The target is an AsnC/Lrp ligand binding domain-containing transcription regulator.

Target sequence: MVKSCILVNCKLLKTKKVVDLAKKQPGVKQVFPVHGRWDIAISTDDLDLKSIAEIGMTIYKAEGVEIVETLVGYPEG

Starting antibody Fv, with VH and VL each numbered sequentially: VH: QVQLVQSGAEVKKPGSSVKVSCKASGGSFSDYIYHWVRQAPGQGLEWMGGILPSRDSTDYNQRFKGRVTITADESTSTAYMELSSLRSEDTAVYYCARGGDSLPLLSLPVYWGQGTLVTVSS VL: DIVMTQTPLSLSVTPGQPASISCRSSQSLLDSFGNNNLHWYLQKPGQSPQLLIYFASNRASGVPDRFSGSGSGTDFTLKISRVEAEDVGVYYCMQDYETPYTFGQGTKLEIK

Backbone model:
Amino acid sequence: MVKSCILVNCKLLKTKKVVDLAKKQPGVKQVFPVHGRWDIAISTDDLDLKSIAEIGMTIYKAEGVEIVETLVGYPEG
Amino acid sequence: QVQLVQSGAEVKKPGSSVKVSCKASGGSFSDYIYHWVRQAPGQGLEWMGGILPSRDSTDYNQRFKGRVTITADESTSTAYMELSSLRSEDTAVYYCARGGDSLPLLSLPVYWGQGTLVTVSS
Amino acid sequence: DIVMTQTPLSLSVTPGQPASISCRSSQSLLDSFGNNNLHWYLQKPGQSPQLLIYFASNRASGVPDRFSGSGSGTDFTLKISRVEAEDVGVYYCMQDYETPYTFGQGTKLEIK
Repeated sequence: MVKSCILVNCKLLKTKKVVDLAKKQPGVKQVFPVHGRWDIAISTDDLDLKSIAEIGMTIYKAEGVEIVETLVGYPEG
Repeated sequence: QVQLVQSGAEVKKPGSSVKVSCKASGGSFSDYIYHWVRQAPGQGLEWMGGILPSRDSTDYNQRFKGRVTITADESTSTAYMELSSLRSEDTAVYYCARGGDSLPLLSLPVYWGQGTLVTVSS
Repeated sequence: DIVMTQTPLSLSVTPGQPASISCRSSQSLLDSFGNNNLHWYLQKPGQSPQLLIYFASNRASGVPDRFSGSGSGTDFTLKISRVEAEDVGVYYCMQDYETPYTFGQGTKLEIK
């Protein structure tokens, strides 16, 4: 079980629908729009790698999503 | 103070193109979304598309896809809308509008230019 | 596309009397943050549109408190408690829940 952060870029003005989708995914802790290189930042609960990948794939397939980057946390000691 | 100043009225023949400019002041040009909205005489408002200059990212109303190009020039703080293959039904006032200053208003047309009348006539 | 339907399309109001404008969307505008992505604009004669109400019920800067917005989901209302001469123009509801952004047909407000 590991923490993750999923970063998403969207086509212009598509962010609201992608946020809605992400908030519905099991294991997603927080979803918030960001202003910068990325459009959306997502934090997850502690999950296995398969569950994290499933969240990322679901978001990747959504209309308006251009990039999904999953950052898997190292276990704390 | 945010100001958007648009180019002057134009008269065009059917089949030609028009390029309307929108010069922005009173903020960091590249960090805001610039929308284009048109209004035919006596009619309502119609969103055409928008641009975020910092990413050179655009979105277009599908109704205009293929005829509308929205661009931005950061060095002059100016957004542009070009409409090609003009028809008489494209006669309208064309507005540019900038997003608000902060969330949640960033994607919402808040500051409007004065409008540019484009008349398409044989 | 989300269709926005306004009623009435025209109002003629005696100064000092209330006015009410309805806007209905073809789908819910309520997002997962609890915001209704429905906004009201006023276009006074010969002028550009100006933002009046955002997220259904918040007055934009400089808008008098006689203007109020309400509603949620698909049904929204703009109210003017006492119409003044400066309130004449065309009122549009607009959604930014998804692109293309779409406007209602407009409601023309006139003084009797």

Every structure and outcome here comes from prediction, and none has been measured.

## Mutant 1: VH R55L

In CDR-H2, Arg55 forms a salt bridge with target Asp39 and hydrogen-bonds to the backbone of target Gly36. If leucine is introduced, the predicted verdict for binding is impairment, so the starting design remains our reference. The mutant cannot be placed reliably on the target, plausibly because leucine offers neither the charge nor the side-chain donors those contacts need.

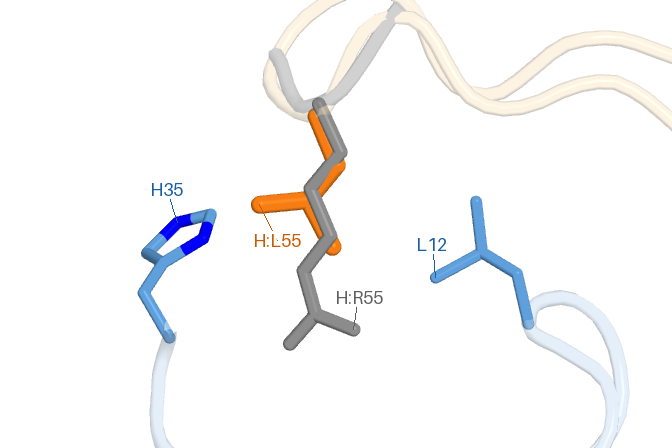
VH R55L near target Leu12 and His35, with the old binder laid onto the new pose, the old side chain gray, the new one orange and target residues blue. Each close-up shows one of several predicted models, with close polar atoms joined by dashes; the text follows the consensus of the predictions, so the two can differ.

## Mutant 2: VH L52R

Leu52, in the same loop, only grazes target Leu12. With arginine here, predicted binding goes up, and this becomes the reference. VH Arg52 forms a salt bridge with target Asp39 and a hydrogen bond to the Gly36 backbone. A long, positive side chain seems to reach polar partners that leucine could not use.

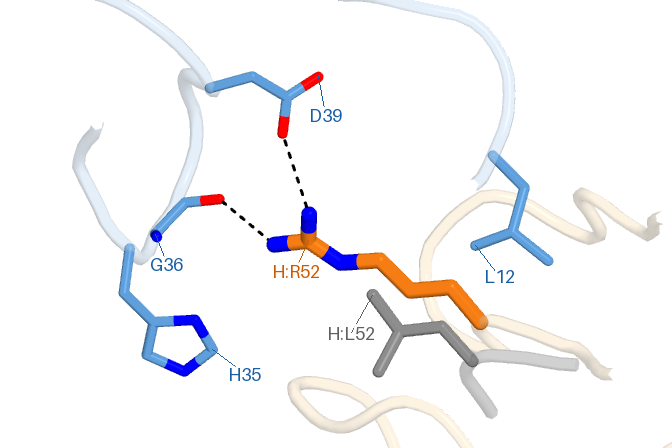
VH L52R with target Leu12, His35, Gly36 and Asp39.

## Mutant 3: VH G50A + VL S32R

VH Gly50 brushes target Leu12, while VL Ser32, in CDR-L1, hydrogen-bonds to target Asp20 and meets Lys23 through packing and a backbone hydrogen bond. The modelled complex is likely tighter than with the reference, and both edits are kept.

VH Ala50 still just brushes Leu12, and VL Arg32 hardly reaches target Leu21, but the pose shifts. VH Asp31 now bonds to the target Gly36 backbone, and VH Leu103 settles against target Lys16 and Val19. VH Arg52 gives up its Gly36 bond, and VH Asp59 leaves target Leu12 and Lys14. The gain may come from this reseating, though neither edit can be credited alone.

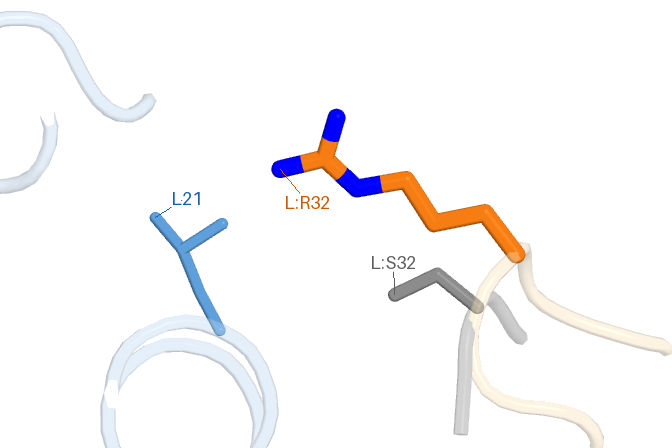
VL S32R beside target Leu21, with the old binder laid onto the new pose.

## Mutant 4: VH R52L

This edit restores leucine where VH Arg52 pairs with target Asp39. The variant's predicted engagement with the target fades sharply, and arginine stays. No dependable pose emerges, which suggests that the salt bridge matters even without the earlier Gly36 bond.

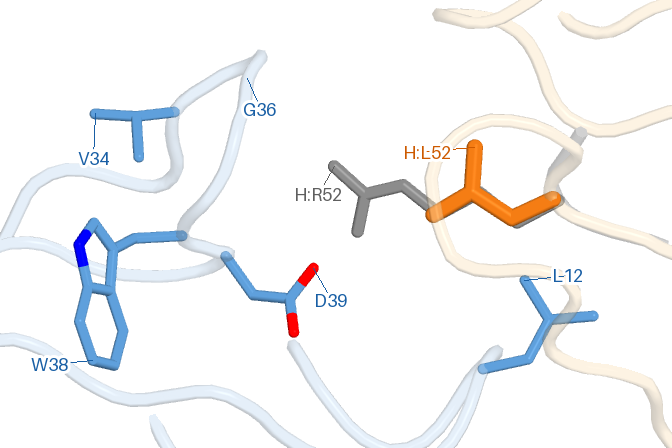
VH R52L with target Leu12, Val34, Gly36, Trp38 and Asp39.

## Mutant 5: VH I33Y

Ile33 of CDR-H1 rests against target Leu12 and Leu13. If tyrosine is introduced, the computed verdict is severe impairment, and the reference holds. The binding geometry becomes uncertain. A compact aliphatic side chain suits these two loop leucines, and a long ring with a polar tip probably does not fit.

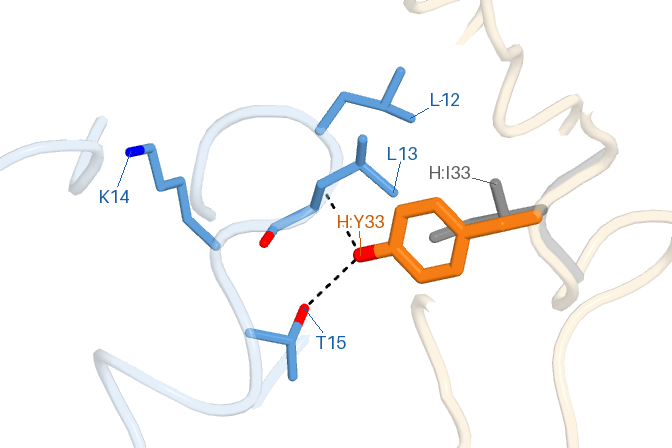
VH I33Y with target Leu12, Leu13, Lys14 and Thr15.

## Mutant 6: VH A50Y + VH L106I

VH Ala50 lies at the edge of target Leu12, and Leu106 of CDR-H3 leans on target Pro33. If both edits are applied, binding is predicted to go down steeply, and neither is kept. There is no trustworthy pose to inspect. Tyrosine may crowd a small space, or the branching of isoleucine may disturb CDR-H3, but we cannot separate the two effects.

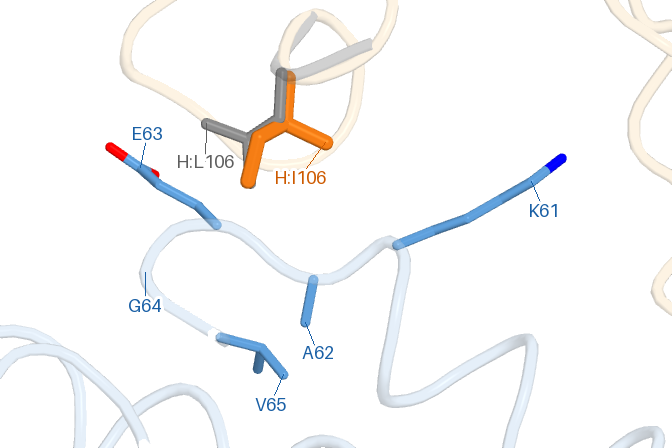
VH L106I with target Lys61 through Val65, the old binder laid onto the new pose.

## Mutant 7: VH R55K + VL Y97R

VH Arg55 now packs against and hydrogen-bonds to target Asn9 while pairing with Asp39. Tyr97 of CDR-L3 makes a backbone hydrogen bond to target Lys17. The modelled complex is likely looser than with the reference, so both edits are dropped.

VH Lys55 keeps the salt bridge but trades Asn9 for target Arg37, lying against it and bonding to its backbone. VL Arg97 retains only glancing contact with Lys17. Lysine's more limited hydrogen bonding could be responsible, as could placing a positive charge beside Lys17.

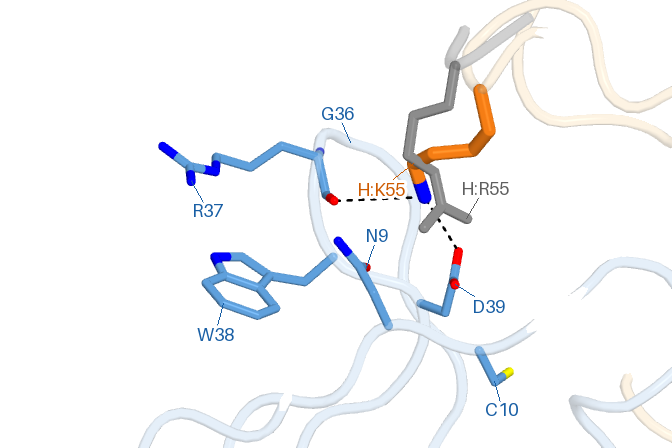
VH R55K with target Asn9, Cys10 and Gly36 through Asp39.

## Mutant 8: VL F55I

Phe55 of CDR-L2 lies against Lys16 on the target's helix. This variant's engagement likely fades in the prediction, and phenylalanine stays. VL Ile55 scarcely reaches the lysine, so the broad ring presumably supplies a packing surface that the shorter side chain lacks.

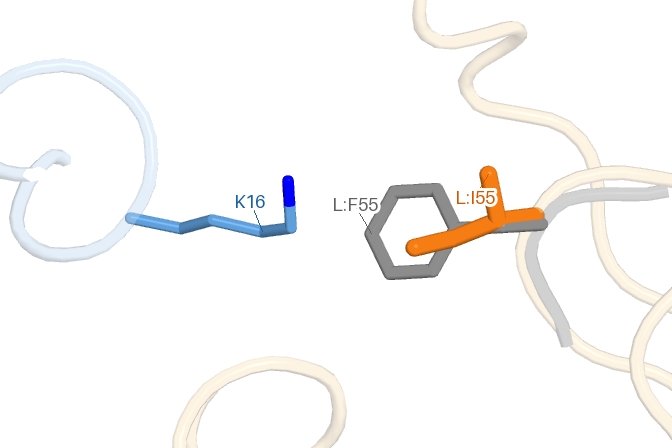
VL F55I beside target Lys16.

## Mutant 9: VH D31S

Asp31 of CDR-H1 sits against target His35 and hydrogen-bonds to both it and the Gly36 backbone. With serine, the predicted verdict is impairment, and the reference is unchanged.

VH Ser31 keeps all these contacts, while VH Arg55 exchanges its bond to target Asn9 for a salt bridge with target Glu66. The local contacts do not explain the decline.

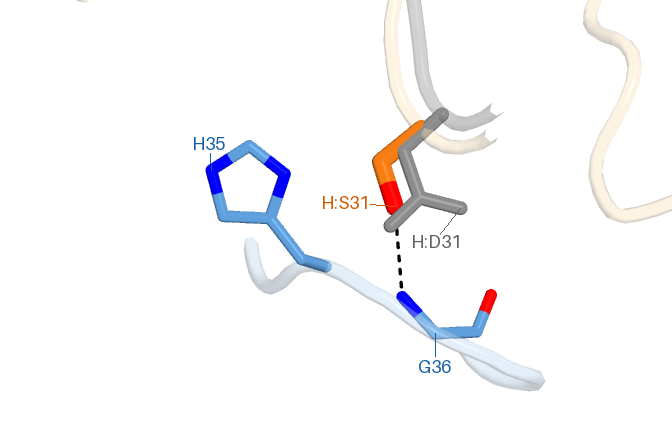
VH D31S with target His35 and Gly36.

## Mutant 10: VH L106R

Here VH Leu106, which rests on target Pro33, is edited alone. If arginine is put in its place, computed binding goes up, giving a new reference.

VH Arg106 only skims target His35. Elsewhere, VH Leu103 adds packing against target Thr15, and framework VH Trp47 loses touch with target Leu13. The benefit may be indirect, through the seating of CDR-H3, since the arginine's own contacts hardly account for it.

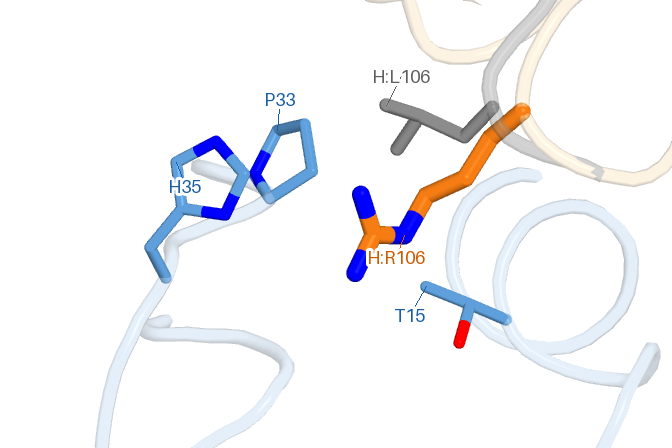
VH L106R with target Thr15, Pro33 and His35.

## Mutant 11: VH Y32H + VH L103Q

Tyr32 of CDR-H1 leans on target His35, and Leu103 of CDR-H3 nestles among target Thr15, Lys16, Val19 and Pro33. The variant's modelled engagement fades markedly, and both edits are discarded.

VH His32 makes no lasting contact, and VH Gln103 holds only Lys16. VH Asp31 loses target Gly36 and VH Ser107 loses target Leu13, although VH Trp47 regains Leu13 and VH Arg55 bonds to the target Trp38 backbone. A polar amide probably suits the largely nonpolar patch poorly, but the lost tyrosine packing may also contribute.

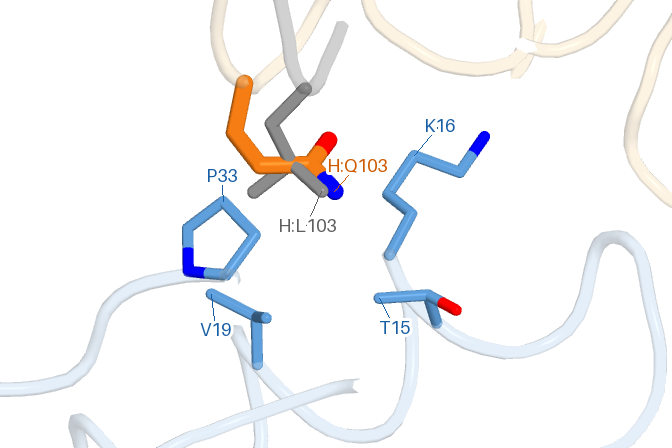
VH L103Q with target Thr15, Lys16, Val19 and Pro33.

## Mutant 12: VH D31N

VH Asp31, still bonded to target His35 and the Gly36 backbone, becomes its neutral amide. The predicted complex is likely no different in strength from the reference, which keeps aspartate.

VH Asn31 rests against His35 but loses both hydrogen bonds, so neither they nor the charge appear essential. Since serine kept the bonds and fared worse, size and shape may matter more here.

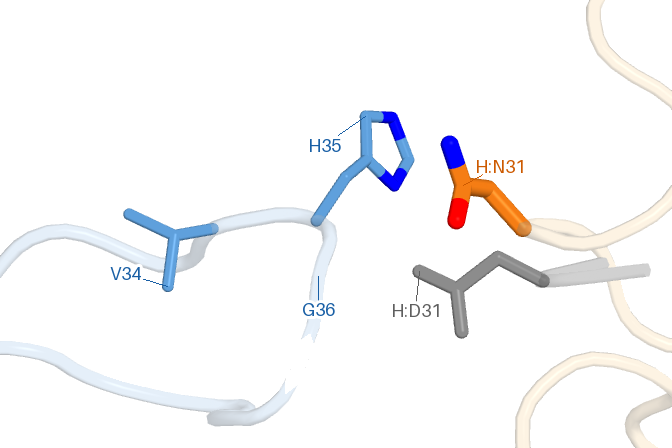
VH D31N with target Val34, His35 and Gly36.

## Mutant 13: VH R52L

Leucine again replaces VH Arg52, the partner of target Asp39, this time with VH Arg106 present. The predicted verdict is severe impairment, and the reference stands. Once more the pose is unresolved. An extra positive charge in CDR-H3 apparently cannot substitute for one placed at Asp39.

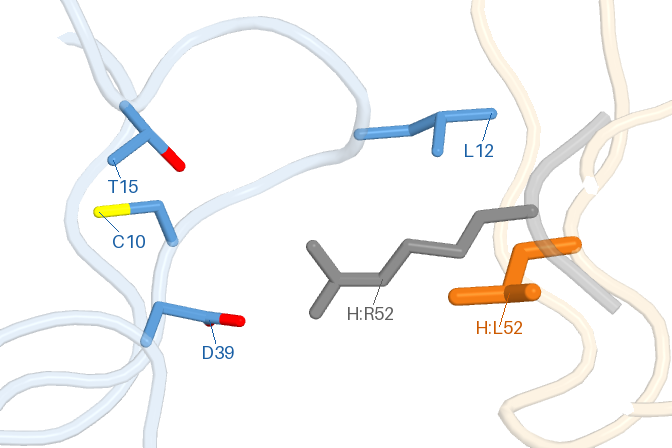
VH R52L with target Cys10, Leu12, Thr15 and Asp39.

## Mutant 14: VH H35M + VH T58I

The binder's own His35, in CDR-H1, grazes target Leu13, and Thr58 of CDR-H2 grazes target Leu12. With both edits applied, binding is expected to go down, and neither is carried forward.

VH Met35 has no persistent target contact, and VH Ile58 remains marginal at Leu12, so the added hydrophobicity buys no packing. These small contact changes leave the cause unclear.

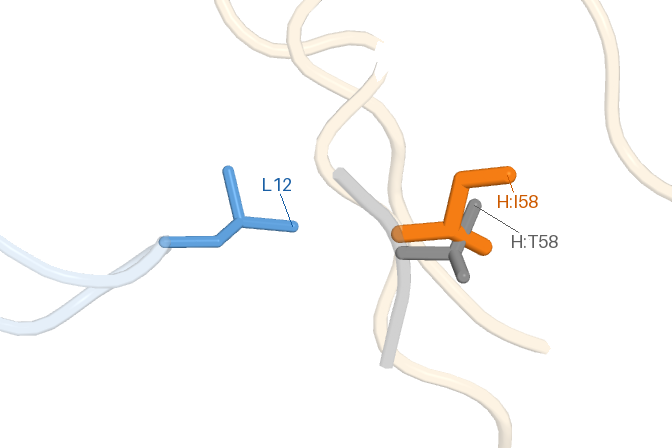
VH T58I beside target Leu12.

## Mutant 15: VH S107M

Ser107 of CDR-H3 sits against target Leu13. The modelled complex bearing methionine is likely looser than with the reference, so serine stays.

VH Met107 reaches target Thr15 as well as Leu13, VH Trp47 returns to Leu13, and VH Arg106 bonds to target His35. However, VH Asp31 and Arg55 both lose their bonds to the target Gly36 backbone, and VH Tyr32 comes off target His35. The extra bulk may win local packing at the expense of the fit along that loop.

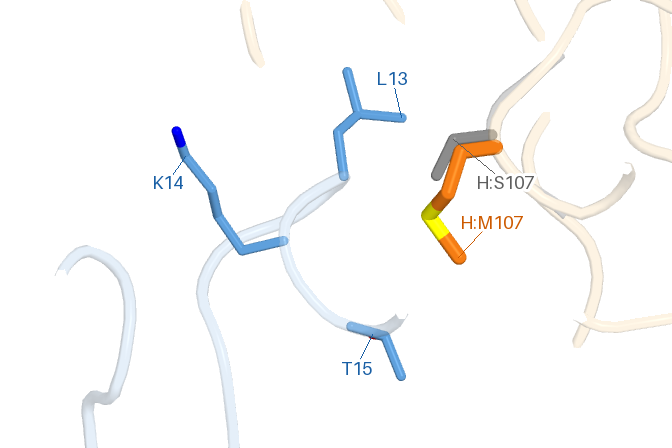
VH S107M with target Leu13, Lys14 and Thr15.

## The best design and what the target wants

The best design is mutant 10, carrying VH G50A + VH L52R + VH L106R + VL S32R: VH: QVQLVQSGAEVKKPGSSVKVSCKASGGSFSDYIYHWVRQAPGQGLEWMGAIRPSRDSTDYNQRFKGRVTITADESTSTAYMELSSLRSEDTAVYYCARGGDSLPLRSLPVYWGQGTLVTVSS VL: DIVMTQTPLSLSVTPGQPASISCRSSQSLLDRFGNNNLHWYLQKPGQSPQLLIYFASNRASGVPDRFSGSGSGTDFTLKISRVEAEDVGVYYCMQDYETPYTFGQGTKLEIK

It is predicted to bind far better than the start, with moderate confidence in the modelled interface.

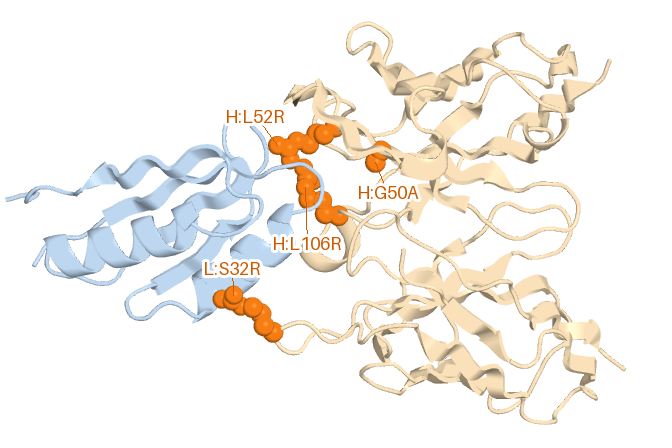
The final complex, with the target pale blue, the binder pale orange and side chains that differ from the start as orange spheres.

The predictions favor arginines at VH 52 and 55, where they pair with target Asp39 and Arg55 also bonds to Asn9 and the backbone of Gly36 and Arg37. They favor a compact aliphatic residue at VH 33 against target Leu12 and Leu13, a small one at VH 107, and an aromatic ring at VL 55 against target Lys16. Beside target His35, aspartate or asparagine serves at VH 31, and arginine is preferred to leucine at VH 106.

Leucine at VH 103 and tyrosine at VH 32 look worth keeping, though they were only changed together. VL Phe33, Asn35 and Tyr97 also engage the target helix between Lys17 and Lys24, and VL Tyr101 meets target Leu13, but none was tested alone.

The predictions disfavor removing either positive charge at Asp39, adding bulk around Leu12 and Leu13, and probably putting a polar group against Val19 and Pro33. They favor judging the interface as a whole, since extra contacts at one position can cost more elsewhere.